The target, an arsenate reductase family protein from bacteria: MVIIYGVPQCQKTRRTKTLLEEHGIEYKFVNVKKQPINREELKKIVDQLGLQNVLNSKGPTFRKLGLKERNLDEEELFKWLLKEQGMINRPLIKNGDRYWVGFDEQGILNFIK

The starting binder, a nanobody: EVQLVESGGGLVQAGGSLRLSCAASGFTVSRNRMDWYRQAPGKQRVVVASIGVNRYILYSNSVKGRFTISRDNAKNTVYLQMNSLKPEDTAVYYCAAFMRDESTGVPGLYWGQGTQVTVSS

In silico complex, binder last:
Amino acid sequence: MVIIYGVPQCQKTRRTKTLLEEHGIEYKFVNVKKQPINREELKKIVDQLGLQNVLNSKGPTFRKLGLKERNLDEEELFKWLLKEQGMINRPLIKNGDRYWVGFDEQGILNFIK
Amino acid sequence: EVQLVESGGGLVQAGGSLRLSCAASGFTVSRNRMDWYRQAPGKQRVVVASIGVNRYILYSNSVKGRFTISRDNAKNTVYLQMNSLKPEDTAVYYCAAFMRDESTGVPGLYWGQGTQVTVSS
Repeated sequence: MVIIYGVPQCQKTRRTKTLLEEHGIEYKFVNVKKQPINREELKKIVDQLGLQNVLNSKGPTFRKLGLKERNLDEEELFKWLLKEQGMINRPLIKNGDRYWVGFDEQGILNFIK
Repeated sequence: EVQLVESGGGLVQAGGSLRLSCAASGFTVSRNRMDWYRQAPGKQRVVVASIGVNRYILYSNSVKGRFTISRDNAKNTVYLQMNSLKPEDTAVYYCAAFMRDESTGVPGLYWGQGTQVTVSS
């Protein structure tokens, strides 16, 4: 089962949904503002992909919180990511035990198919 | 510059073994998820093994128990040990790195050139 994590109004999330639908791929959508990813699963994602790939350090939330200037280590950044899941790069896609993050049409298709 | 160079492919009898190597340059294999994919003739490219940043290892069901992914951080190299090979394992095998494009911040896959594995019956 393929799961897309994100927020409904995100363009990258909508484009990902459209991509999967065009290719006949079934999926579920999880709105992380209503159903945040729990600590255990987020750790699995980060352990698989690397924190630097999961965390959107170029987005407005990261800048508004001033996290770059705080010189945080990875444990502290993970705690912030858990609290502010709008900082997760989009799309975040689960396929079985594997995860993908970031909008790349061919990459997503290779990951799922 | 990011480069992935696969080696170790070839012709082998069914039941035999091969060890594929993926030498990486321009990035650190231990800080990125590394995958082996394969593409059989007329088929799409599919993942067979993955090793995550924190040694989180996954295999496809078709290779589980027969293939072993590993890495040598000192050599910046990822391996795929392929045992009990079957004709169905015949494919071009690709090493891939999952990592962020530094200029855009967008994660994606970086591919090697591939190495041919042919398993004869």

The site on the target combines helical residues between K44 and N53, a strand running from R98 to V101, and the adjoining loops. The nanobody's CDR1 loop reaches both the helical part and the strand. CDR2 lies against target D47, Q48 and R98, while CDR3 covers target L49, N53, W100 and V101. Residues are numbered sequentially along each chain, with no antibody scheme.

All structures and outcomes here are computer predictions, not laboratory measurements. Every mutation is in the binder, and each mutant is built on and compared with the baseline, the best design so far.

R100E+P107L changes two CDR3 residues. Binder R100 hydrogen-bonds to the backbone of target Q52 and, through its own backbone, to target N53. Binder P107 rests against target N53, V101 and G102. The mutant ranks lower than the starting design. It has no reliable bound structure, so its contacts are unknown, and the charge reversal cannot be separated from the loss of proline.

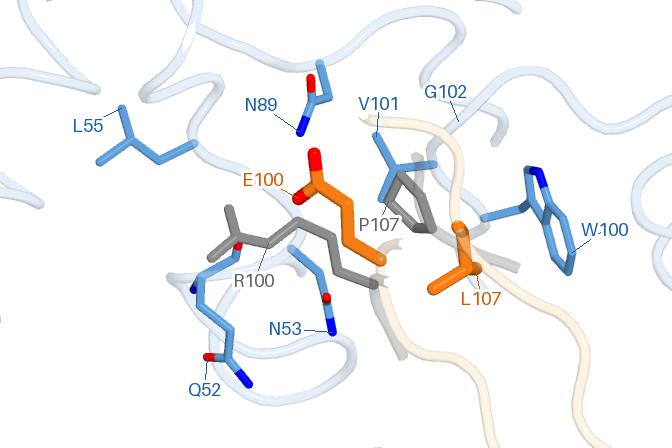
R100E+P107L overlaid on the earlier pose near target Q52, N53 and V101, with old side chains gray, new ones orange and target residues blue. Each close-up shows one of several predicted models, with close polar atoms joined by dashes; the text follows the consensus of the predictions, so the two can differ.

P107I replaces only the proline that meets target N53, V101 and G102. The predicted effect is positive, and P107I enters the baseline. Isoleucine keeps the packing against target N53 and V101 but not G102, and binder R100 loses its backbone bond to target N53. A branched hydrophobic side chain may fit this surface well enough to outweigh those losses.

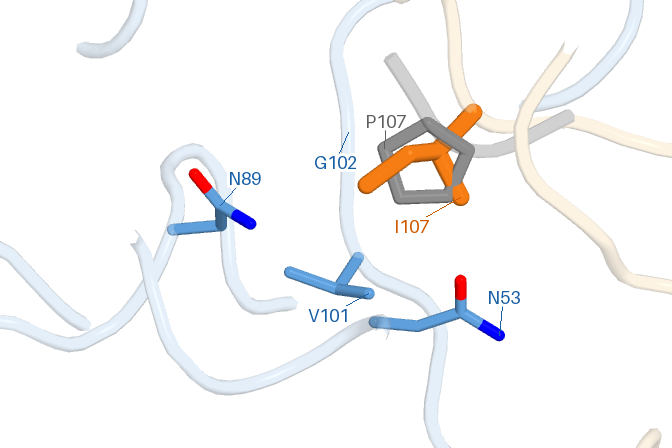
P107I beside target N53, V101 and G102.

In N32Y+N54R, the first asparagine only grazes target Q52. The second lies against target D47 and hydrogen-bonds to it, including a backbone-to-backbone bond. This pair underperforms in silico. Binder Y32 brushes target Q52 and N53, while binder R54 keeps the backbone bond and forms salt bridges with target D47 and E74. The arginine also approaches the positive K43 of the target. New salt bridges evidently do not guarantee a better design, though this mutant alone cannot assign the cost.

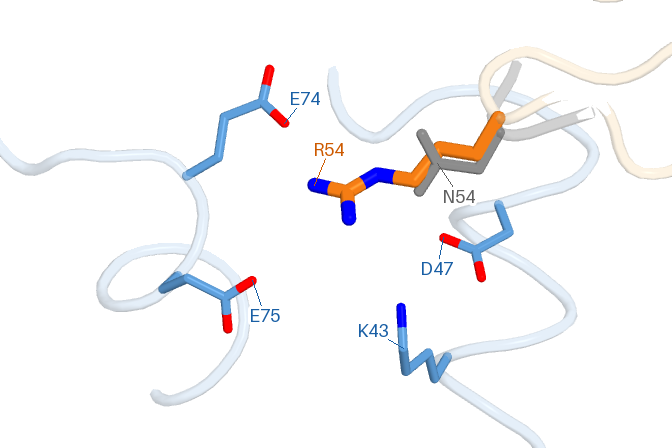
N54R among target K43, D47 and E74.

Y56E+L109W alters a tyrosine that lies against target K44 and Q48 and a leucine that touches target W100. The combination is predicted to impair binding. Binder E56 hardly reaches the tyrosine's partners, whereas binder W109 contacts target W100 and D104 and bonds to the backbone of target V101. Polar contacts appear elsewhere, but binder F98 loses its packing with target L49 and W100, as does binder I107 with target N53. The lost packing may matter more than the added bonds.

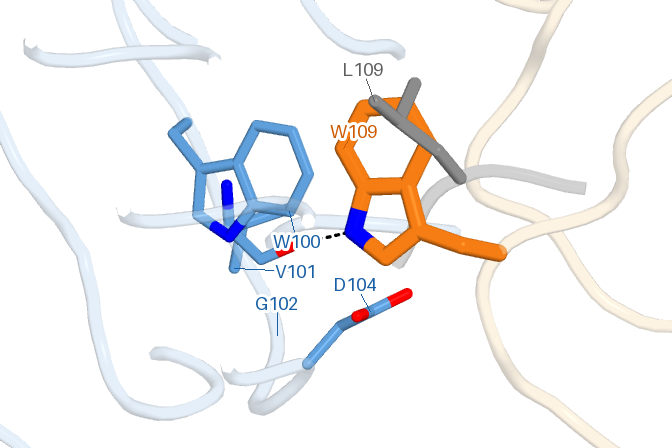
L109W near target W100, V101 and D104, with the old binder overlaid on the new pose.

N54R alone revisits the asparagine bonded to target D47. The ranking is essentially unchanged, and the baseline stays. Arginine preserves the backbone bond and packing with target D47 and forms a salt bridge with target E74. The backbone interaction, which many side chains permit, may be what counts here. The result also points to N32Y as the likely burden in N32Y+N54R.

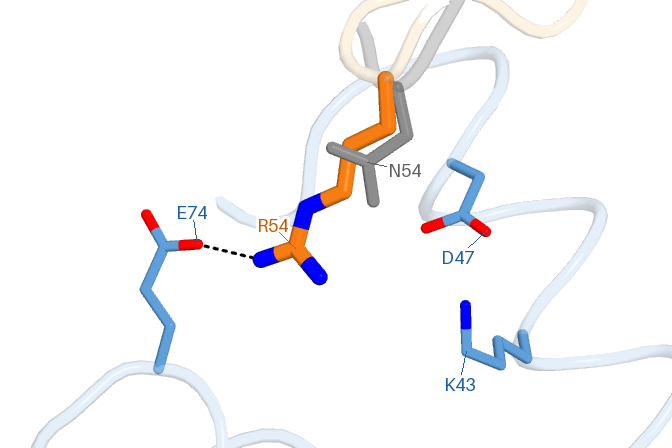
N54R with target K43, D47 and E74.

Y59K changes a CDR2 tyrosine that has no lasting contact with the target. It ranks far lower, and the complex cannot be modelled with confidence. Direct contacts do not explain this. The ring may support the nanobody's own structure beside binder L58, which touches target D97 and R98.

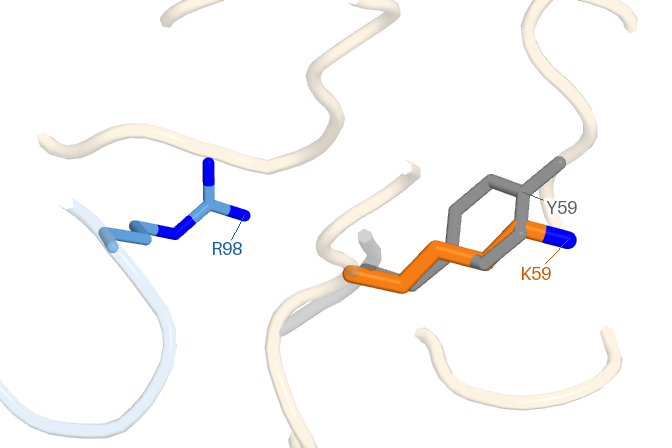
Y59K overlaid on the earlier pose, with target R98.

F98E puts a carboxylate in place of the CDR3 ring that sits against target L49, W100 and V101. The predicted effect is strongly negative, with no dependable bound arrangement. All three partners are hydrophobic, so glutamate would probably have to shed its water without finding a compensating charge, besides giving up the ring's packing.

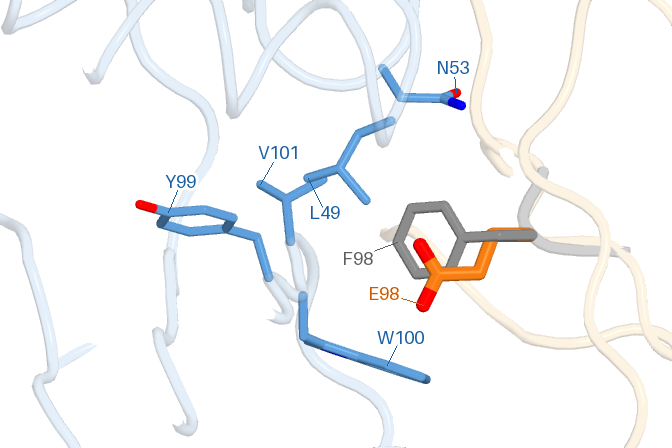
F98E overlaid on the earlier pose, facing target L49, W100 and V101.

Y59F removes just the hydroxyl from binder Y59, the tyrosine with no persistent target partner. The predicted effect is neutral, and tyrosine is retained. Phenylalanine likewise stays out of steady contact. Set beside Y59K, this suggests that the aromatic ring matters to the binder and the hydroxyl is dispensable.

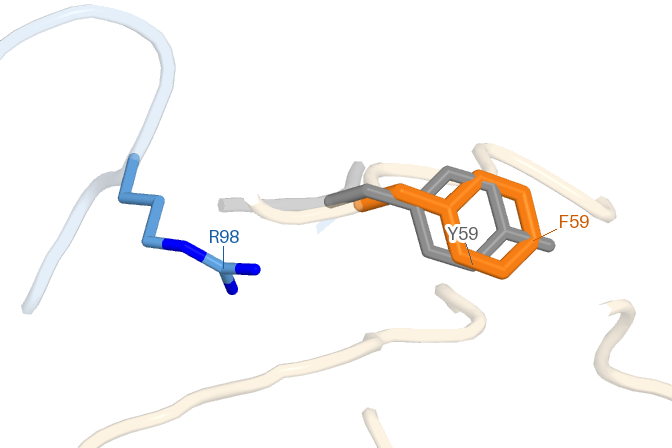
Y59F shown with target R98.

G52R adds a long, charged side chain at a CDR2 glycine that lightly touches target D47 and Q48. The mutant underperforms by a wide margin in silico and yields no trustworthy placement. There may be no room for arginine here, and crowding could pull binder V53 and N54 away from their backbone bonds with target D47.

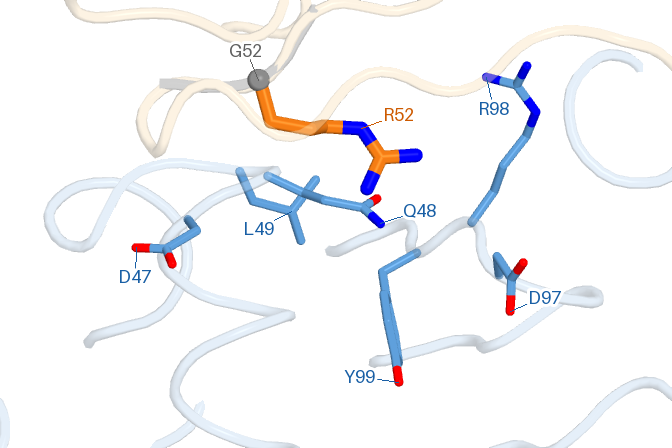
G52R overlaid on the earlier pose near target D47, Q48 and R98.

R33F replaces the CDR1 arginine that lies along target Q48 and L49 and hydrogen-bonds to the backbone of target Y99. It is predicted to impair binding severely, and the binder's position becomes uncertain. Arginine links the helical part of the site to the strand. Phenylalanine offers a nonpolar surface but no side-chain donor, so it probably cannot maintain that link.

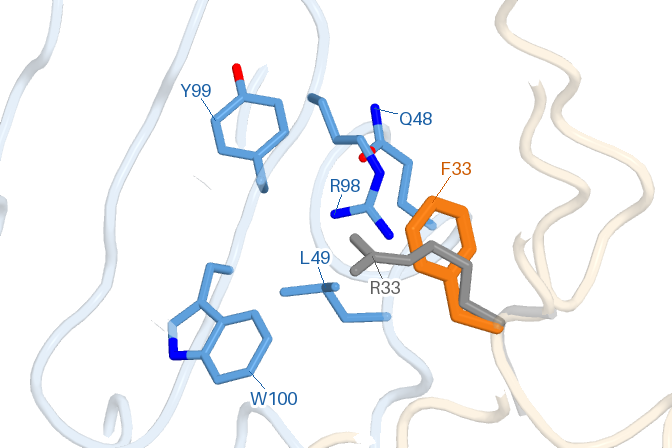
R33F beside target Q48, L49 and Y99.

G108R+L109N changes adjacent CDR3 residues: a glycine that skims target W100 and D104, and the leucine resting on target W100. This mutant ranks far higher, and both mutations join P107I in the baseline. The contacts do not account for the gain, since binder R108 only skims the same residues and binder N109 makes less contact with target W100 than leucine did. Longer-range attraction to the acidic D104 of the target, or a changed loop conformation, might contribute. Neither mutation can be credited alone.

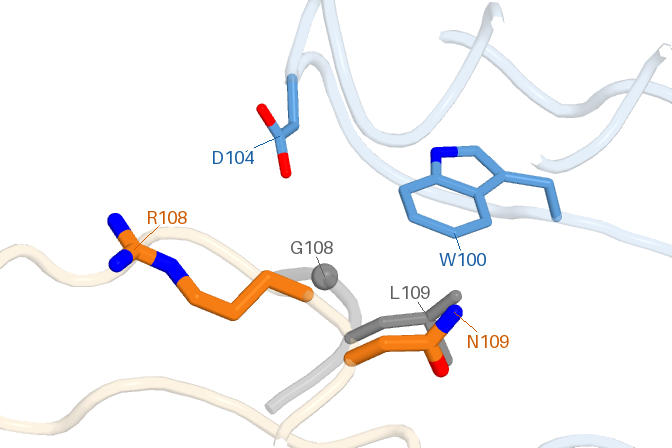
G108R+L109N near target W100 and D104.

Y56H puts a smaller ring where tyrosine now touches target K44, D47 and Q48. It ranks about level with the baseline and is not adopted. Histidine retains packing only with target D47, which suggests that the tyrosine's full reach is unnecessary.

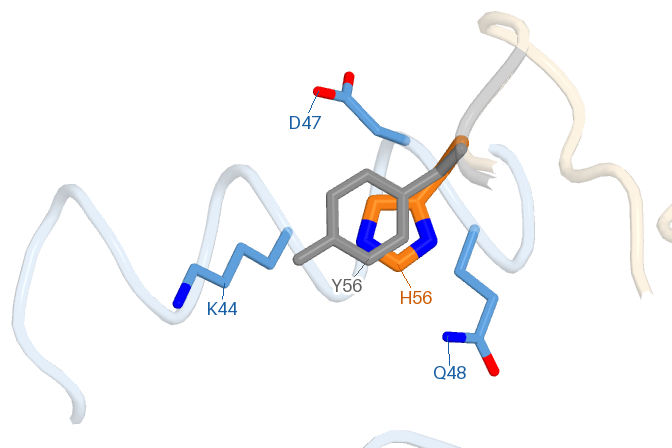
Y56H beside target K44, D47 and Q48.

Y56P exchanges the same tyrosine, with its contacts to target K44, D47 and Q48, for proline. Here the predicted effect is large and negative, and no convincing complex emerges. Because histidine gives up some packing harmlessly, the backbone is a plausible cause. Proline lacks an amide hydrogen and restricts the chain's angles, which could distort CDR2.

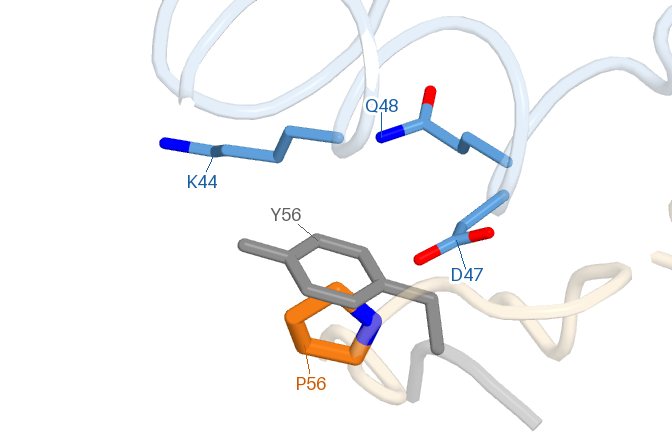
Y56P overlaid on the earlier pose, with target K44, D47 and Q48.

N54H substitutes histidine for the asparagine that touches and hydrogen-bonds to target D47. Predicted binding is about the same, so the baseline keeps asparagine. Histidine reproduces each of those interactions, and binder R100 regains a bond to the backbone of target Q52. As with N54R, the side chain seems free to vary while the backbone bond holds.

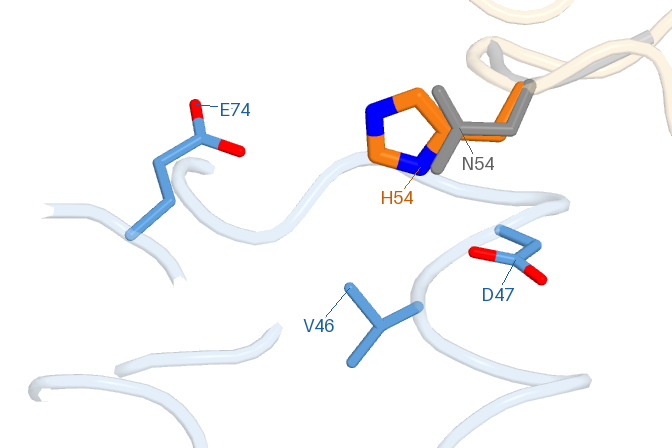
N54H near target V46, D47 and E74.

I107H changes the isoleucine that, in the present baseline, leans on target N53. The mutant ranks much lower and cannot be placed reliably on the target. Together with P107I, this suggests that the position suits a branched aliphatic side chain better than a flat, polar ring.

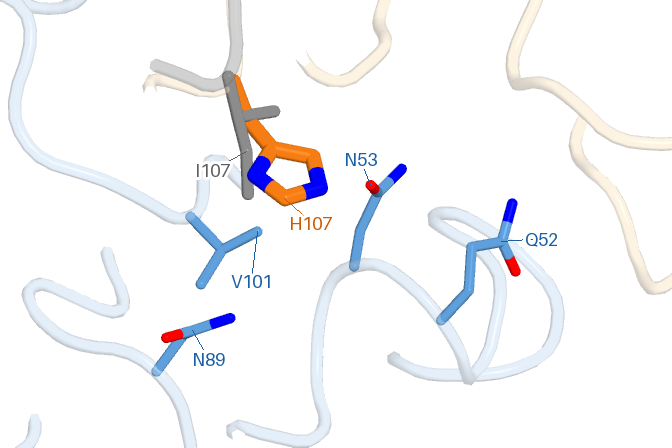
I107H overlaid on the earlier pose near target Q52, N53 and V101.

R100L removes the charge from an arginine that now makes only glancing contact with target Q52, N53 and N89. In silico, it underperforms badly. Leucine just brushes target N53, a small change in contacts that does not explain so large a drop. Arginine may contribute through its charge or by shaping CDR3.

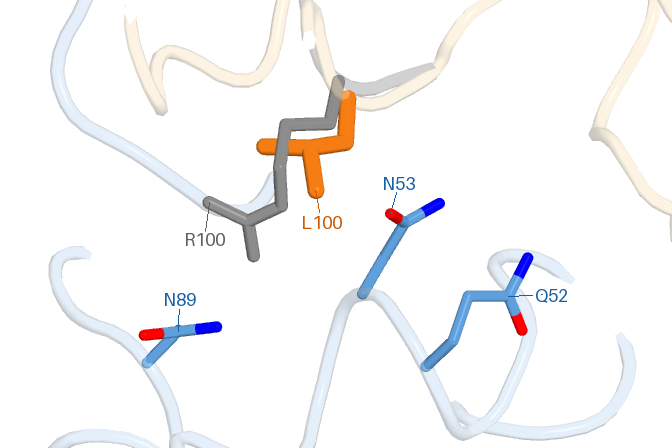
R100L with target Q52, N53 and N89.

R100T places a short polar residue at that same position on the fringe of target Q52, N53 and N89. It is predicted to impair binding greatly. Threonine forms a hydrogen bond to target N53, but binder V106 loses its packing against target D104. With neither a hydrophobic nor a small polar replacement serving, arginine's length or positive charge seems important.

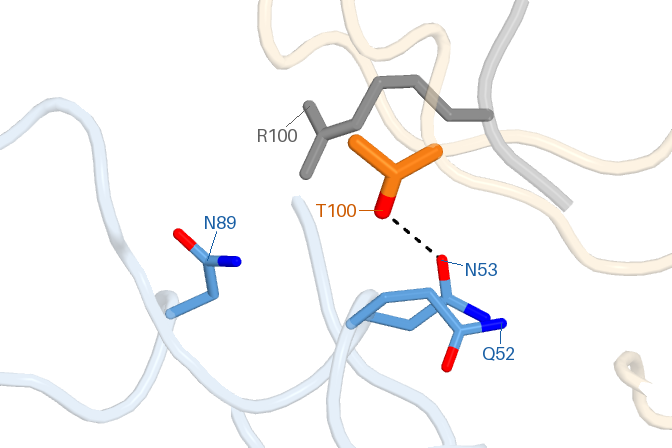
R100T with target Q52, N53 and N89.

N32Y+S103D alters a residue in CDR1 and another in CDR3, neither in steady contact with the target. The pair ranks below the baseline. Binder Y32 now lies against target Q52, and binder D103 finds no lasting partner. Binder F98 gains a backbone bond to target N53, while binder V106 loses its packing with target D104. N32Y has now appeared in two lower-ranking pairs, which casts suspicion on it without isolating its effect.

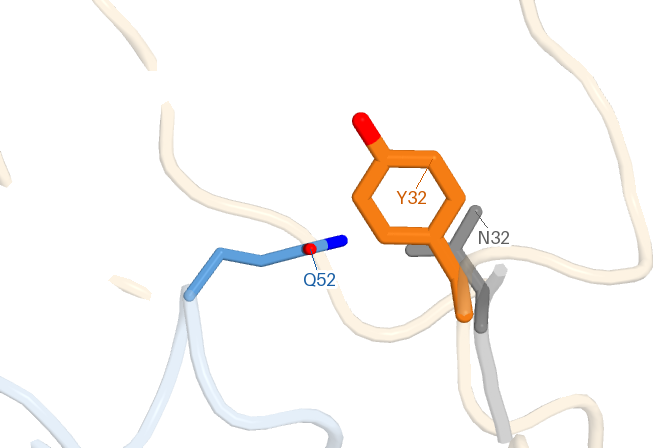
N32Y beside target Q52.

N54R+Y56P replaces both the asparagine bonded to target D47 and the tyrosine spanning target K44, D47 and Q48. The predicted effect is sharply negative, and the bound structure is too uncertain to read. The single mutants help here: N54R was neutral on an earlier baseline and Y56P alone ranked far lower, so proline is the likely cause.

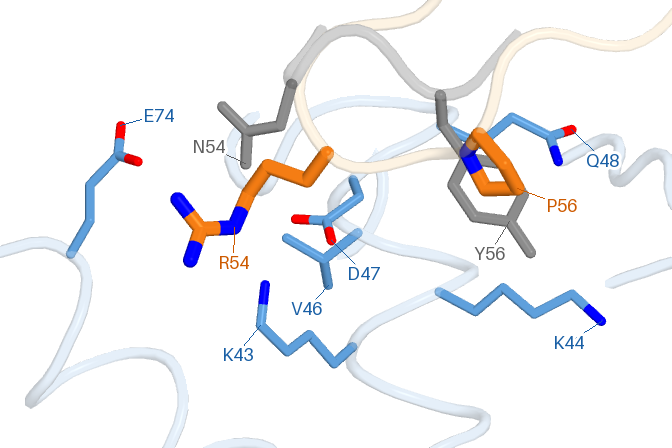
N54R+Y56P overlaid on the earlier pose near target K44, D47, Q48 and E74.

The best design is therefore P107I+G108R+L109N. It ranks far higher than the starting nanobody, and its interface is predicted with confidence.

Its sequence: EVQLVESGGGLVQAGGSLRLSCAASGFTVSRNRMDWYRQAPGKQRVVVASIGVNRYILYSNSVKGRFTISRDNAKNTVYLQMNSLKPEDTAVYYCAAFMRDESTGVIRNYWGQGTQVTVSS

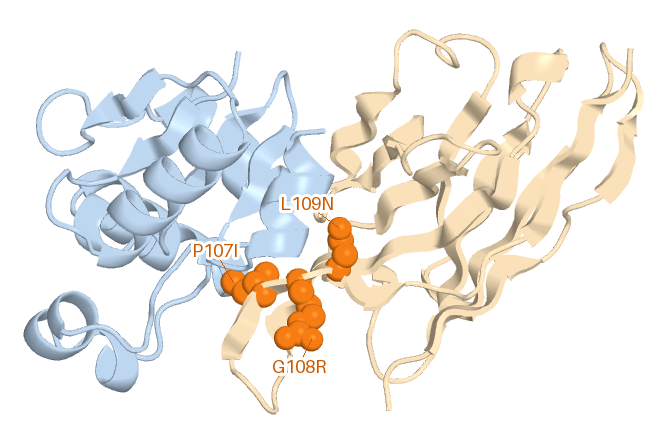
The whole final complex, with the target pale blue, the binder pale orange and the side chains of P107I+G108R+L109N as orange spheres.

Against this target, the predictions favor a binder that holds the helical part of the site and the strand together. Binder F98 supplies a hydrophobic ring for target L49, W100 and V101. Binder R33 supplies a long hydrogen-bond donor that passes target Q48 and L49 to reach the backbone of target Y99. In CDR2, binder V53 and N54 bond to the backbone of target D47, with asparagine, histidine or arginine acceptable at 54. Around them, the binder does best with glycine at 52, tyrosine or histidine at 56, and tyrosine or phenylalanine at 59. Target R98 meets binder D35, V47 and L58 in the final model, although no mutant tests those positions.

In the binder's CDR3, the predictions favor isoleucine at 107, arginine at 100, and R108 with N109 as a pair. They disfavor charge at binder position 98, phenylalanine at 33, a bulky arginine at 52, proline at 56, lysine at 59, histidine at 107 and, less certainly, tyrosine at 32. They also caution against judging a residue by its visible contacts: added salt bridges and hydrogen bonds need not raise a design's rank, and side chains that scarcely meet the target can be costly to replace.